The target is a beta-lactamase from Alphaproteobacteria.

Target sequence: MAYRRLTITAVWVLACVGPGQPGWAYAASADIQEADEAEADPSDPAPITLEDMQQGCDDGVAIDCLTLGHMYRDGNGVAQDAASAIAMYRTACDISKSDDEFGSYACHFAAAAYESGEGLPQDLTRALQLYEKSCKAGNDDSCSQARVVRLAISKS

Starting minibinder sequence: NNSPYYRDLLRVKEIEAGNSVKLVLFRTKKKIWHVVLSLNGDIYLFYSPRLEELAEEVKAKLRAFAEEEGAEEVVEEVIRELEEAVAAQ

Co-folded model of the target and the binder:
């Protein structure tokens, strides 16, 4: 069975607001006037923010929880925090639906953490359950890994 | 359409001579491009609001894998399909 390695790379562009934005010229001391974010040039997409991903995650959008987990793992827009990353993978897995292949990749990442004991105490039974959930959602690699873990359990 | 996802825009699976390369490209309703890349069962996730930058990082990973595993033919086919999908956007 091939060694499993999980690698996450994020690429995004942070658009900075230029000095010509009208909302920046006036900050009334008594008013709640939000800083006017620059309207994105249609050719310059808005950056990925923690706030947007957190909102999607709170709304039950599993892929947004997964993306937030990757932001924590990479330290993208937030201090790197492996424990928070794994917690987000578990949350994304818990809320993913049985027909949500894209959200169910979170189950694969959470299972890998339980399998390796990296960031969590190793728990092969929990890893197997999560690999099987990801497998049922359509992730072939999770199906293969579930078989590997099942064999490891039977030898222990 | 109440789905939080667009349907996948590209799905490729190439298996040859003991190497397996799978790639799924999709975009969420938040306009974030994702690639899920499986290289001999090892899963990598790439995400970016910018498709062309995403594609360059994915191609770099694929080329590194091809060099490490001698999988140039299978990887070049996956790269070709990725580039076609990017050009169609």
């Amino acid at each position: 069975m091939a060694y499993r390695r999980l690698t996450i790379t994020a690429v995004w562009v942070l658009a900075c607001v230029g000095p010509g934005q009208p909302g920046w010229a006036y900050a009334a001391s008594a008013d709640i006037q939000e800083a006017d974010e620059a309207e994105a040039d249609p050719s310059d997409p808005a950056p990925i923010t923690l706030e947007d991903m957190q909102q999607g995650c709170d709304d039950g959008v599993a892929i947004d929880c997964l993306t937030l987990g990757h932001m924590y793992r990479d330290g993208n827009g937030v201090a790197q925090d492996a424990a928070s990353a794994i917690a987000m993978y578990r949350t994304a897995c818990d809320i993913s639906k049985s027909d949500d292949e894209f959200g169910s990749y979170a189950c694969h990442f959470a299972a890998a953490a339980y399998e390796s004991g990296e960031g969590l105490p190793q728990d092969l039974t929990r890893a197997l359950q999560l690999y099987e959930k990801s497998c049922k959602a359509g992730n072939d690699d999770s199906c293969s890994q579930a078989r590997v873990v099942r064999l490891a359990i039977s030898k222990s | 359409n109440n789905s939080p996802y667009y349907r996948d825009l590209l799905r490729v699976k190439e298996i040859e001579a003991g190497n397996s390369v799978k790639l799924v490209l999709f975009r969420t309703k938040k306009k974030i491009w994702h690639v899920v890349l499986s290289l001999n069962g090892d899963i990598y996730l790439f995400y970016s609001p910018r498709l062309e930058e995403l594609a360059e990082e994915v191609k770099a990973k694929l080329r590194a894998f091809a060099e490490e595993e001698g999988a140039e033919e299978v990887v070049e086919e996956v790269i070709r399909e990725l580039e076609e999908a990017v050009a169609a956007q």

All complexes here are computed models, and the binding outcomes drawn from them are predictions, not measurements.

## Trial 1: F26Y, V36A, P49R

As for F26Y, V36A and P49R, the binder ends up with much worse predicted binding. Binder position 26 still touches target Ile63 and Phe102, while the shortened residue 36 trades target Tyr105 for Phe102. The new Arg49 forms a salt bridge with target Asp52 but gives up the proline's contact with Ile48. Lost packing may outweigh the added charge pair, though no single mutation can be blamed.

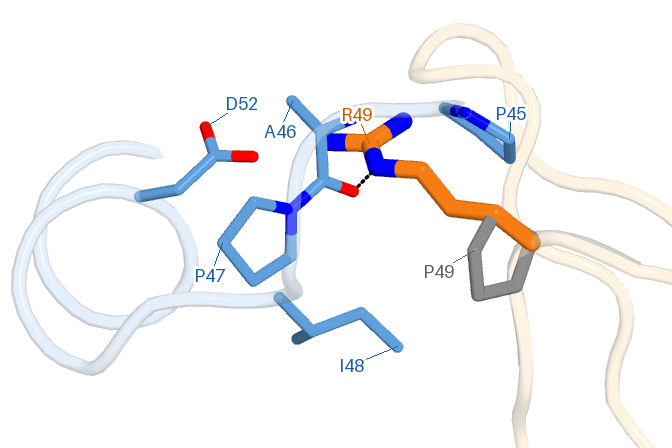
P49R near target Pro45, Ala46, Ile48 and Asp52, with the old binder laid onto the new pose, the old side chain gray, the new one orange and target residues blue. Each close-up shows one of several predicted models, with close polar atoms joined by dashes; only those that persist from model to model count as bonds in the text.

## Trial 2: T28P

The thing to know about T28P is that it weakens the modelled interaction. Proline rests against target Ile63 as threonine did, but the binder shifts and its Lys30 loses target Met53 and the salt bridge to Asp64. Proline lacks a backbone NH and fits strands poorly, so it may distort strand 2 and the following loop.

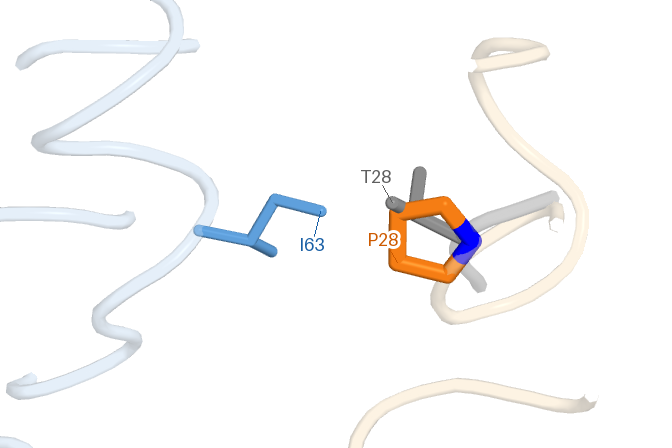
T28P beside target Ile63.

## Trial 3: Y44F

Y44F probably improves binding, according to the prediction. In binder strand 4, Tyr44 touches target Thr7, whereas phenylalanine has no lasting partner. The pose moves: binder Tyr5 reaches target Phe102 and the Gly103 backbone, and binder Tyr47 hydrogen-bonds to target Asn76, although binder Lys13 loses its salt bridge to target Asp140. The benefit therefore seems indirect. Y44F is carried forward as the running best.

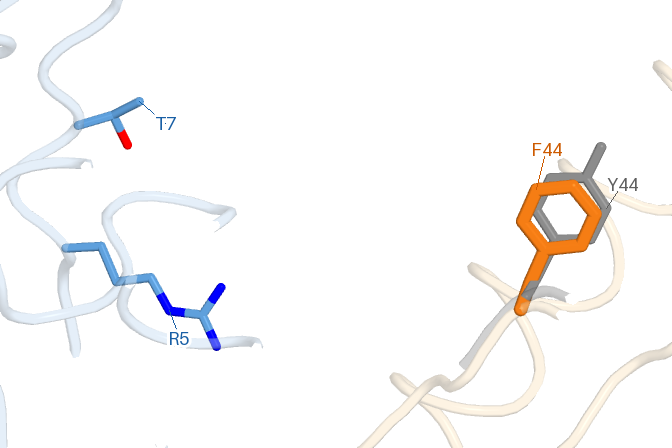
Y44F with target Arg5 and Thr7.

## Trial 4: F26Y, H34F, S48D

The variant with F26Y, H34F and S48D shows a large loss of predicted affinity. Binder residue 26 keeps target Phe102 and exchanges Ile63 for a hydrogen bond to Glu101. Binder residue 34 keeps target Ile63 and gains Phe102, but loses its hydrogen bond to Thr67. Binder Ser48 only grazes target Ile48, and aspartate makes no stable contact. This trial alone cannot separate the three effects.

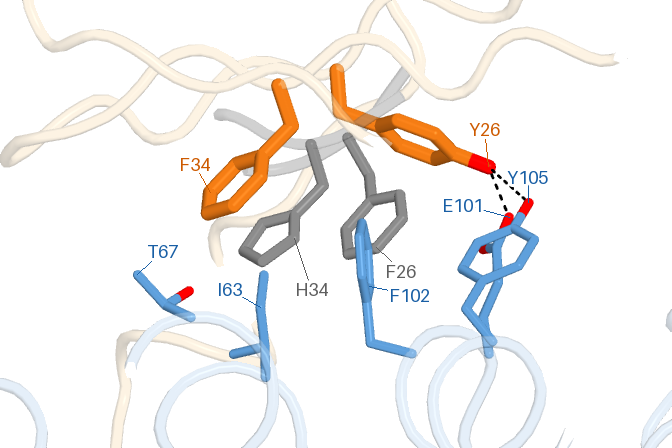
H34F and F26Y among target Ile63, Thr67, Glu101, Phe102 and Tyr105.

## Trial 5: I32L, Y47F, R50L

Introducing I32L, Y47F and R50L sharply lowers predicted affinity, and the binder can no longer be placed reliably. In the running best, binder Ile32 lies against target Ile48 and Met53, and binder Arg50 against target Pro45. Binder Tyr47 sits among target Ile48, Thr67, His70 and Met71 and hydrogen-bonds to Asn76. Removing its hydroxyl could matter, but there are no trustworthy new contacts to check.

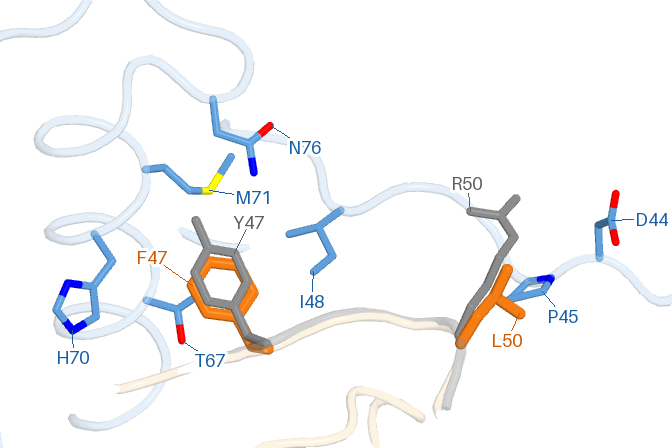
Y47F and R50L laid onto the earlier design's pose, near target Pro45, Ile48, His70 and Asn76.

## Trial 6: F26D

With F26D, the binder is predicted to end up binding far worse. Its Phe26 spans target Ile63 and Phe102, while aspartate reaches only Phe102, and binder Tyr5 loses hydrogen bonds to target Asp100 and Gly103. A short, charged side chain is likely a poor cover for this hydrophobic patch, especially with acidic target residues nearby.

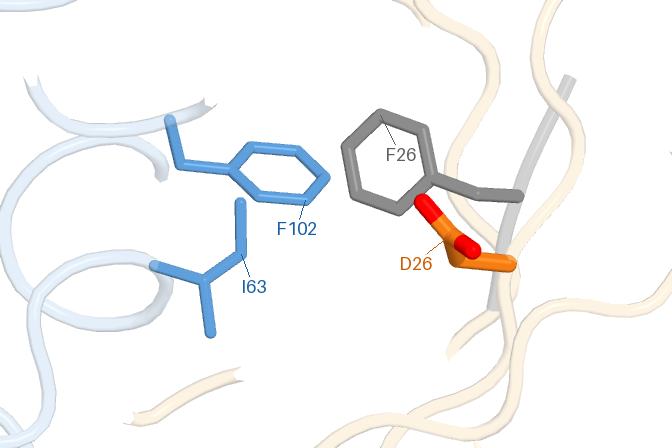
F26D beside target Ile63 and Phe102.

## Trial 7: K30N, Y47V

The thing to know about K30N with Y47V is that the pair greatly weakens the computed interaction. Binder Asn30 cannot form lysine's salt bridge with target Asp64 and hardly reaches Met53. Binder Val47 retains target Thr67 and His70 but loses Ile48, Met71 and the hydrogen bond to Asn76. Both mutations shorten a well-connected side chain, and either could account for the loss.

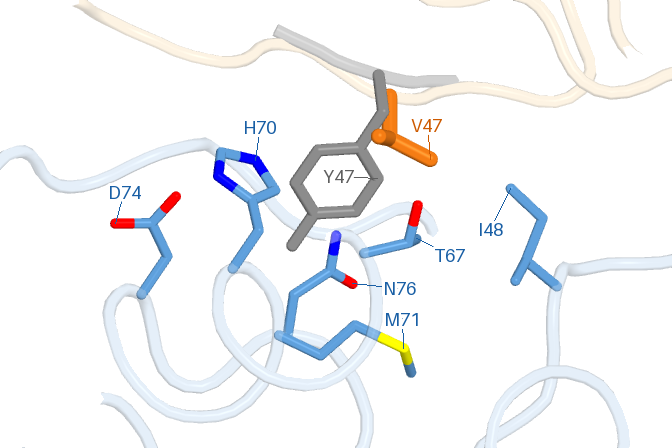
Y47V among target Ile48, Thr67, His70, Met71 and Asn76.

## Trial 8: F26Y, I43R, L45N

Together, F26Y, I43R and L45N are expected to impair binding severely, and no dependable complex emerges. Before mutation, binder Phe26 covers target Ile63 and Phe102, binder Ile43 meets target Tyr105, His108 and Asp141, and binder Leu45 meets target Leu66 and His70. Making two hydrophobic positions of strand 4 charged or polar plausibly spoils their fit against the target helices, but neither change is tested alone.

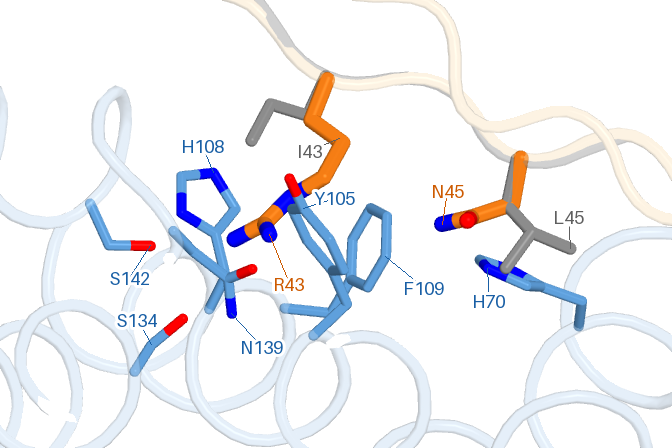
I43R and L45N laid onto the earlier design's pose, near target His70, Tyr105, His108 and Phe109.

## Trial 9: I32M, L45Y, S48R

The I32M, L45Y, S48R variant gives a predicted affinity loss. Binder Met32 keeps target Ile48 but drops Met53. Binder Tyr45 adds target Ile63 to Leu66 and His70, while binder Arg48 finds no consistent partner. Contacts near the binder's N-terminus also rearrange. The extra reach of tyrosine apparently does not offset the other changes.

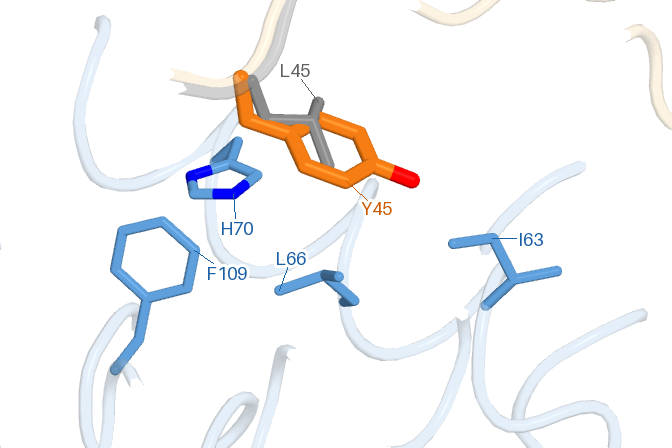
L45Y near target Ile63, Leu66, His70 and Phe109, with the old binder laid onto the new pose.

## Trial 10: F26Y, H34F, E57Q

Introducing F26Y, H34F and E57Q raises the binder's predicted affinity. Its Tyr26 leaves target Ile63 but lies against Glu101, Phe102 and Tyr105, hydrogen-bonding to Glu101 and Tyr105. Its Phe34 gives up histidine's hydrogen bond to target Thr67 and covers Ile63, Thr67 and Phe102. Binder Tyr6 also picks up target Ile63 and Asp100 as Tyr5 releases them. Position 57, in the binder's helix, has no stable target contact before or after.

The two rings may complement each other, one covering the hydrophobic patch and the other bonding at its polar edge. They also appear in trial 4, which casts suspicion on S48D there. All three mutations join Y44F in the running best.

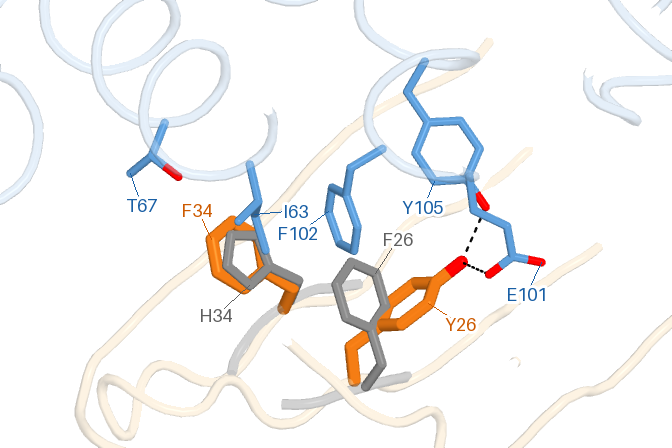
F26Y and H34F among target Ile63, Thr67, Glu101, Phe102 and Tyr105.

## Trial 11: S48D

As for S48D alone, modelled binding ends up much worse. Serine and aspartate both just brush target Ile48, so direct contacts do not explain the result. The pose shifts, and binder Tyr6 loses target Ile63 and Asp100. An added negative charge may be unwelcome near this acidic target, though the arginine variant in trial 9 also fared worse, so size could matter too.

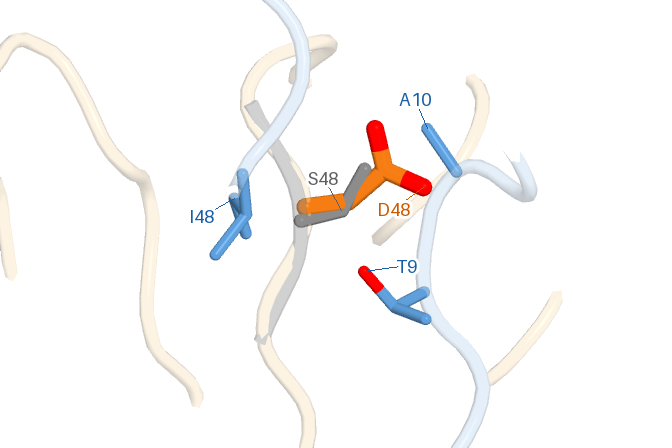
S48D with target Thr9, Ala10 and Ile48.

## Trial 12: F34L, I43V, Y47F

The main point about F34L, I43V and Y47F is that they greatly weaken the predicted interaction, leaving the pose uncertain. Each trims a side chain that touches the target: binder Phe34 at target Ile63, Thr67 and Phe102; binder Ile43 at target His108, Phe109 and Asp141; and binder Tyr47 at target Ile48, Thr67 and His70. Several conservative changes may add up. Y47F is shared with trial 5, which is suggestive but does not isolate it.

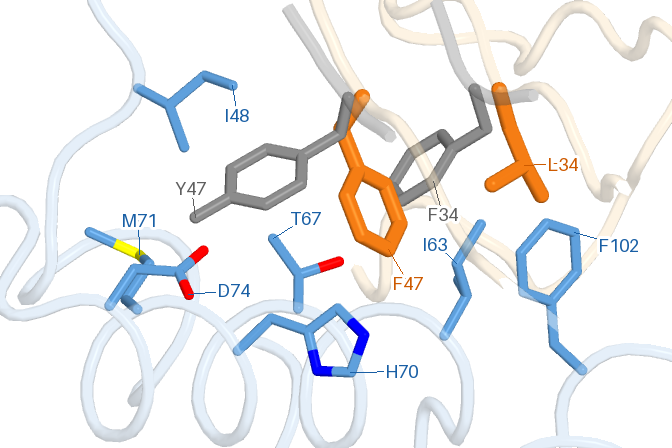
Y47F and F34L laid onto the earlier design's pose, near target Ile48, Ile63, Thr67, His70 and Phe102.

## Trial 13: K31D, F34H

K31D with F34H is predicted to impair binding heavily. Binder His34 recovers the hydrogen bond to target Thr67 but loses Phe102, and binder Tyr6 loses its bonds to target Asp100 and Glu101. Binder position 31 has no persistent contact in either form. Poorer hydrophobic cover could be responsible, as could longer-range repulsion from the charge reversal.

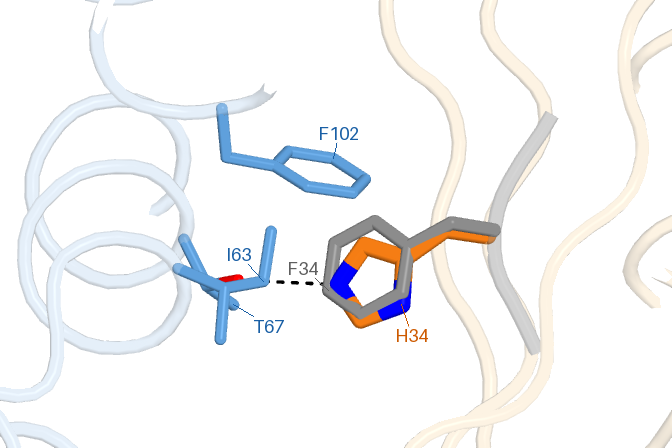
F34H beside target Ile63, Thr67 and Phe102.

## Trial 14: N1G, T28S

The variant with N1G and T28S yields a predicted affinity gain. Binder Gly1 loses asparagine's hydrogen bond to target Glu101, and binder Ser28 only skims target Ile63, as threonine does by this stage. The pose shifts, but the contacts offer no clear explanation. Both mutations pass into the running best.

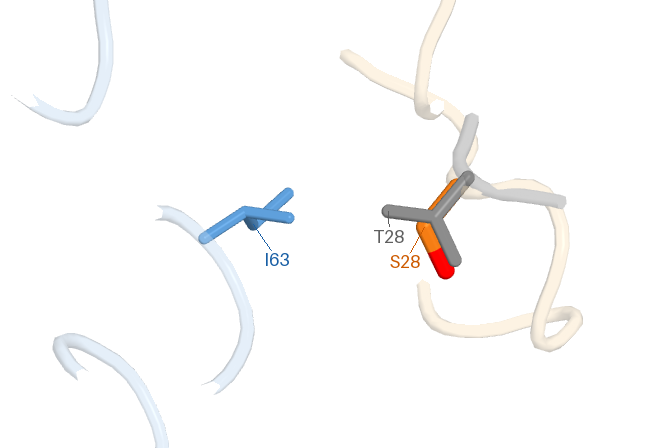
T28S beside target Ile63.

## Trial 15: Y6F, V24L, I43F

Introducing Y6F, V24L and I43F lowers computed affinity by a wide margin. Binder Phe6 loses tyrosine's hydrogen bonds to target Asp100 and the Glu101 backbone, along with its contacts with Ile63 and Phe102. Binder residue 24, previously just within reach of target Tyr105, now presses on Glu101, Phe102 and Tyr105, and binder residue 43 trades target Asp141 for Tyr105. Binder Tyr26 loses its hydrogen bonds as well, perhaps because the larger side chains crowd its partners.

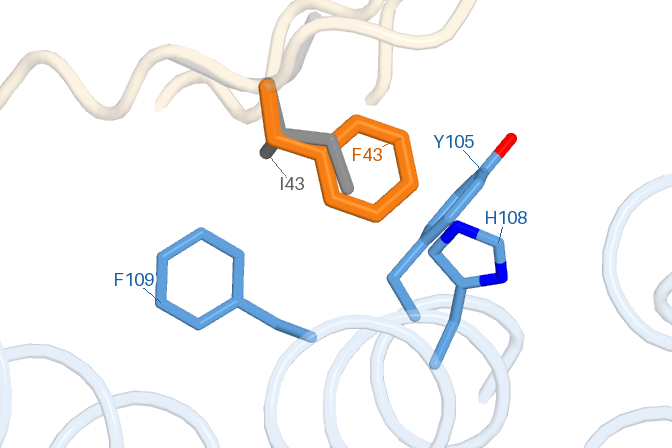
I43F near target Tyr105, His108 and Phe109, with the old binder laid onto the new pose.

## Trial 16: R50S

As for R50S, the binder ends up binding far worse in the model. Its Arg50, in a loop, leans on target Pro45, which serine scarcely reaches. The pose shifts, and binder Tyr6 loses target Asp100, Glu101 and Phe102. This loop contact may help hold the whole sheet in position.

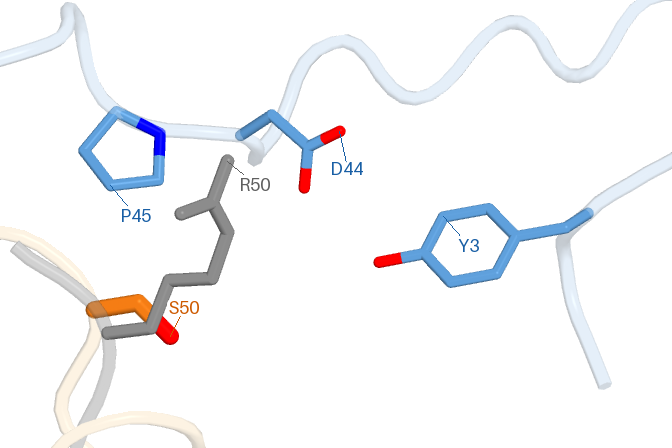
R50S with target Tyr3, Asp44 and Pro45.

## Trial 17: R50H

The thing to know about R50H is that it leaves the predicted interaction about the same. Histidine maintains arginine's contact with target Pro45. Set beside serine, this suggests that reaching the proline matters more than carrying a full positive charge. The running best keeps Arg50.

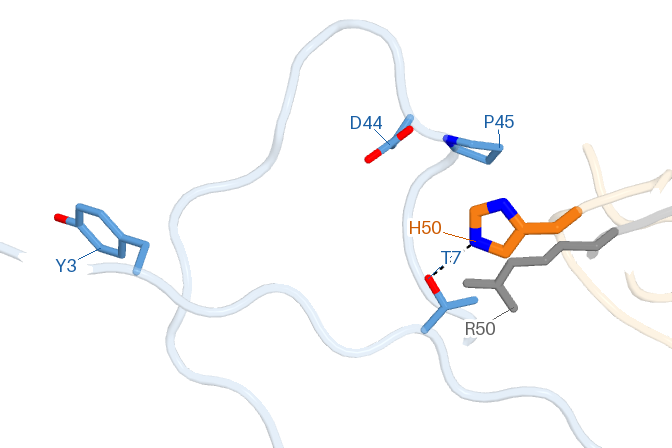
R50H with target Tyr3, Thr7, Asp44 and Pro45.

## The final design

The overall best is the design from trial 14, carrying N1G, F26Y, T28S, H34F, Y44F and E57Q. Its predicted binding is far better than that of the start, and its interface is modelled with confidence.

Final sequence: GNSPYYRDLLRVKEIEAGNSVKLVLYRSKKKIWFVVLSLNGDIFLFYSPRLEELAEQVKAKLRAFAEEEGAEEVVEEVIRELEEAVAAQ

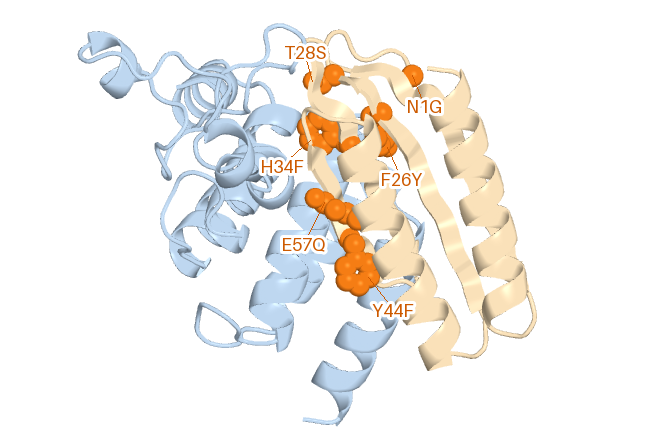
The final complex, with the target pale blue, the binder pale orange and side chains that differ from the start as orange spheres.

## What this target wants from a binder

The predictions favor a sheet that lays aromatic and aliphatic side chains across the target's helices. Binder Tyr6, Tyr26 and Phe34 together cover target Ile63 and Phe102, with the tyrosines hydrogen-bonding to Asp100, Glu101 and Tyr105. Along binder strand 4, the favored design keeps Ile43 against target His108 and Phe109, Leu45 against target Leu66 and His70, and Tyr47 among target Ile48, Thr67, His70 and Met71. Phenylalanine is preferred over tyrosine at binder position 44, apparently for an indirect reason.

Around this core, binder Ile32 and Pro49 cover target Ile48, and arginine or histidine at binder position 50 reaches target Pro45. The binder's basic residues meet the target's acids: Arg11 with Glu101, Lys22 with Asp141, and Lys30 with Asp52 and Asp64.

Single mutations argue most directly against aspartate at binder positions 26 and 48, proline at 28 and serine at 50. With less certainty, because the mutations came in groups, the predictions also favor keeping the binder's Tyr6 and Tyr47 hydroxyls and its Lys30 charge, and avoiding polar or bulkier replacements at positions 43 and 45.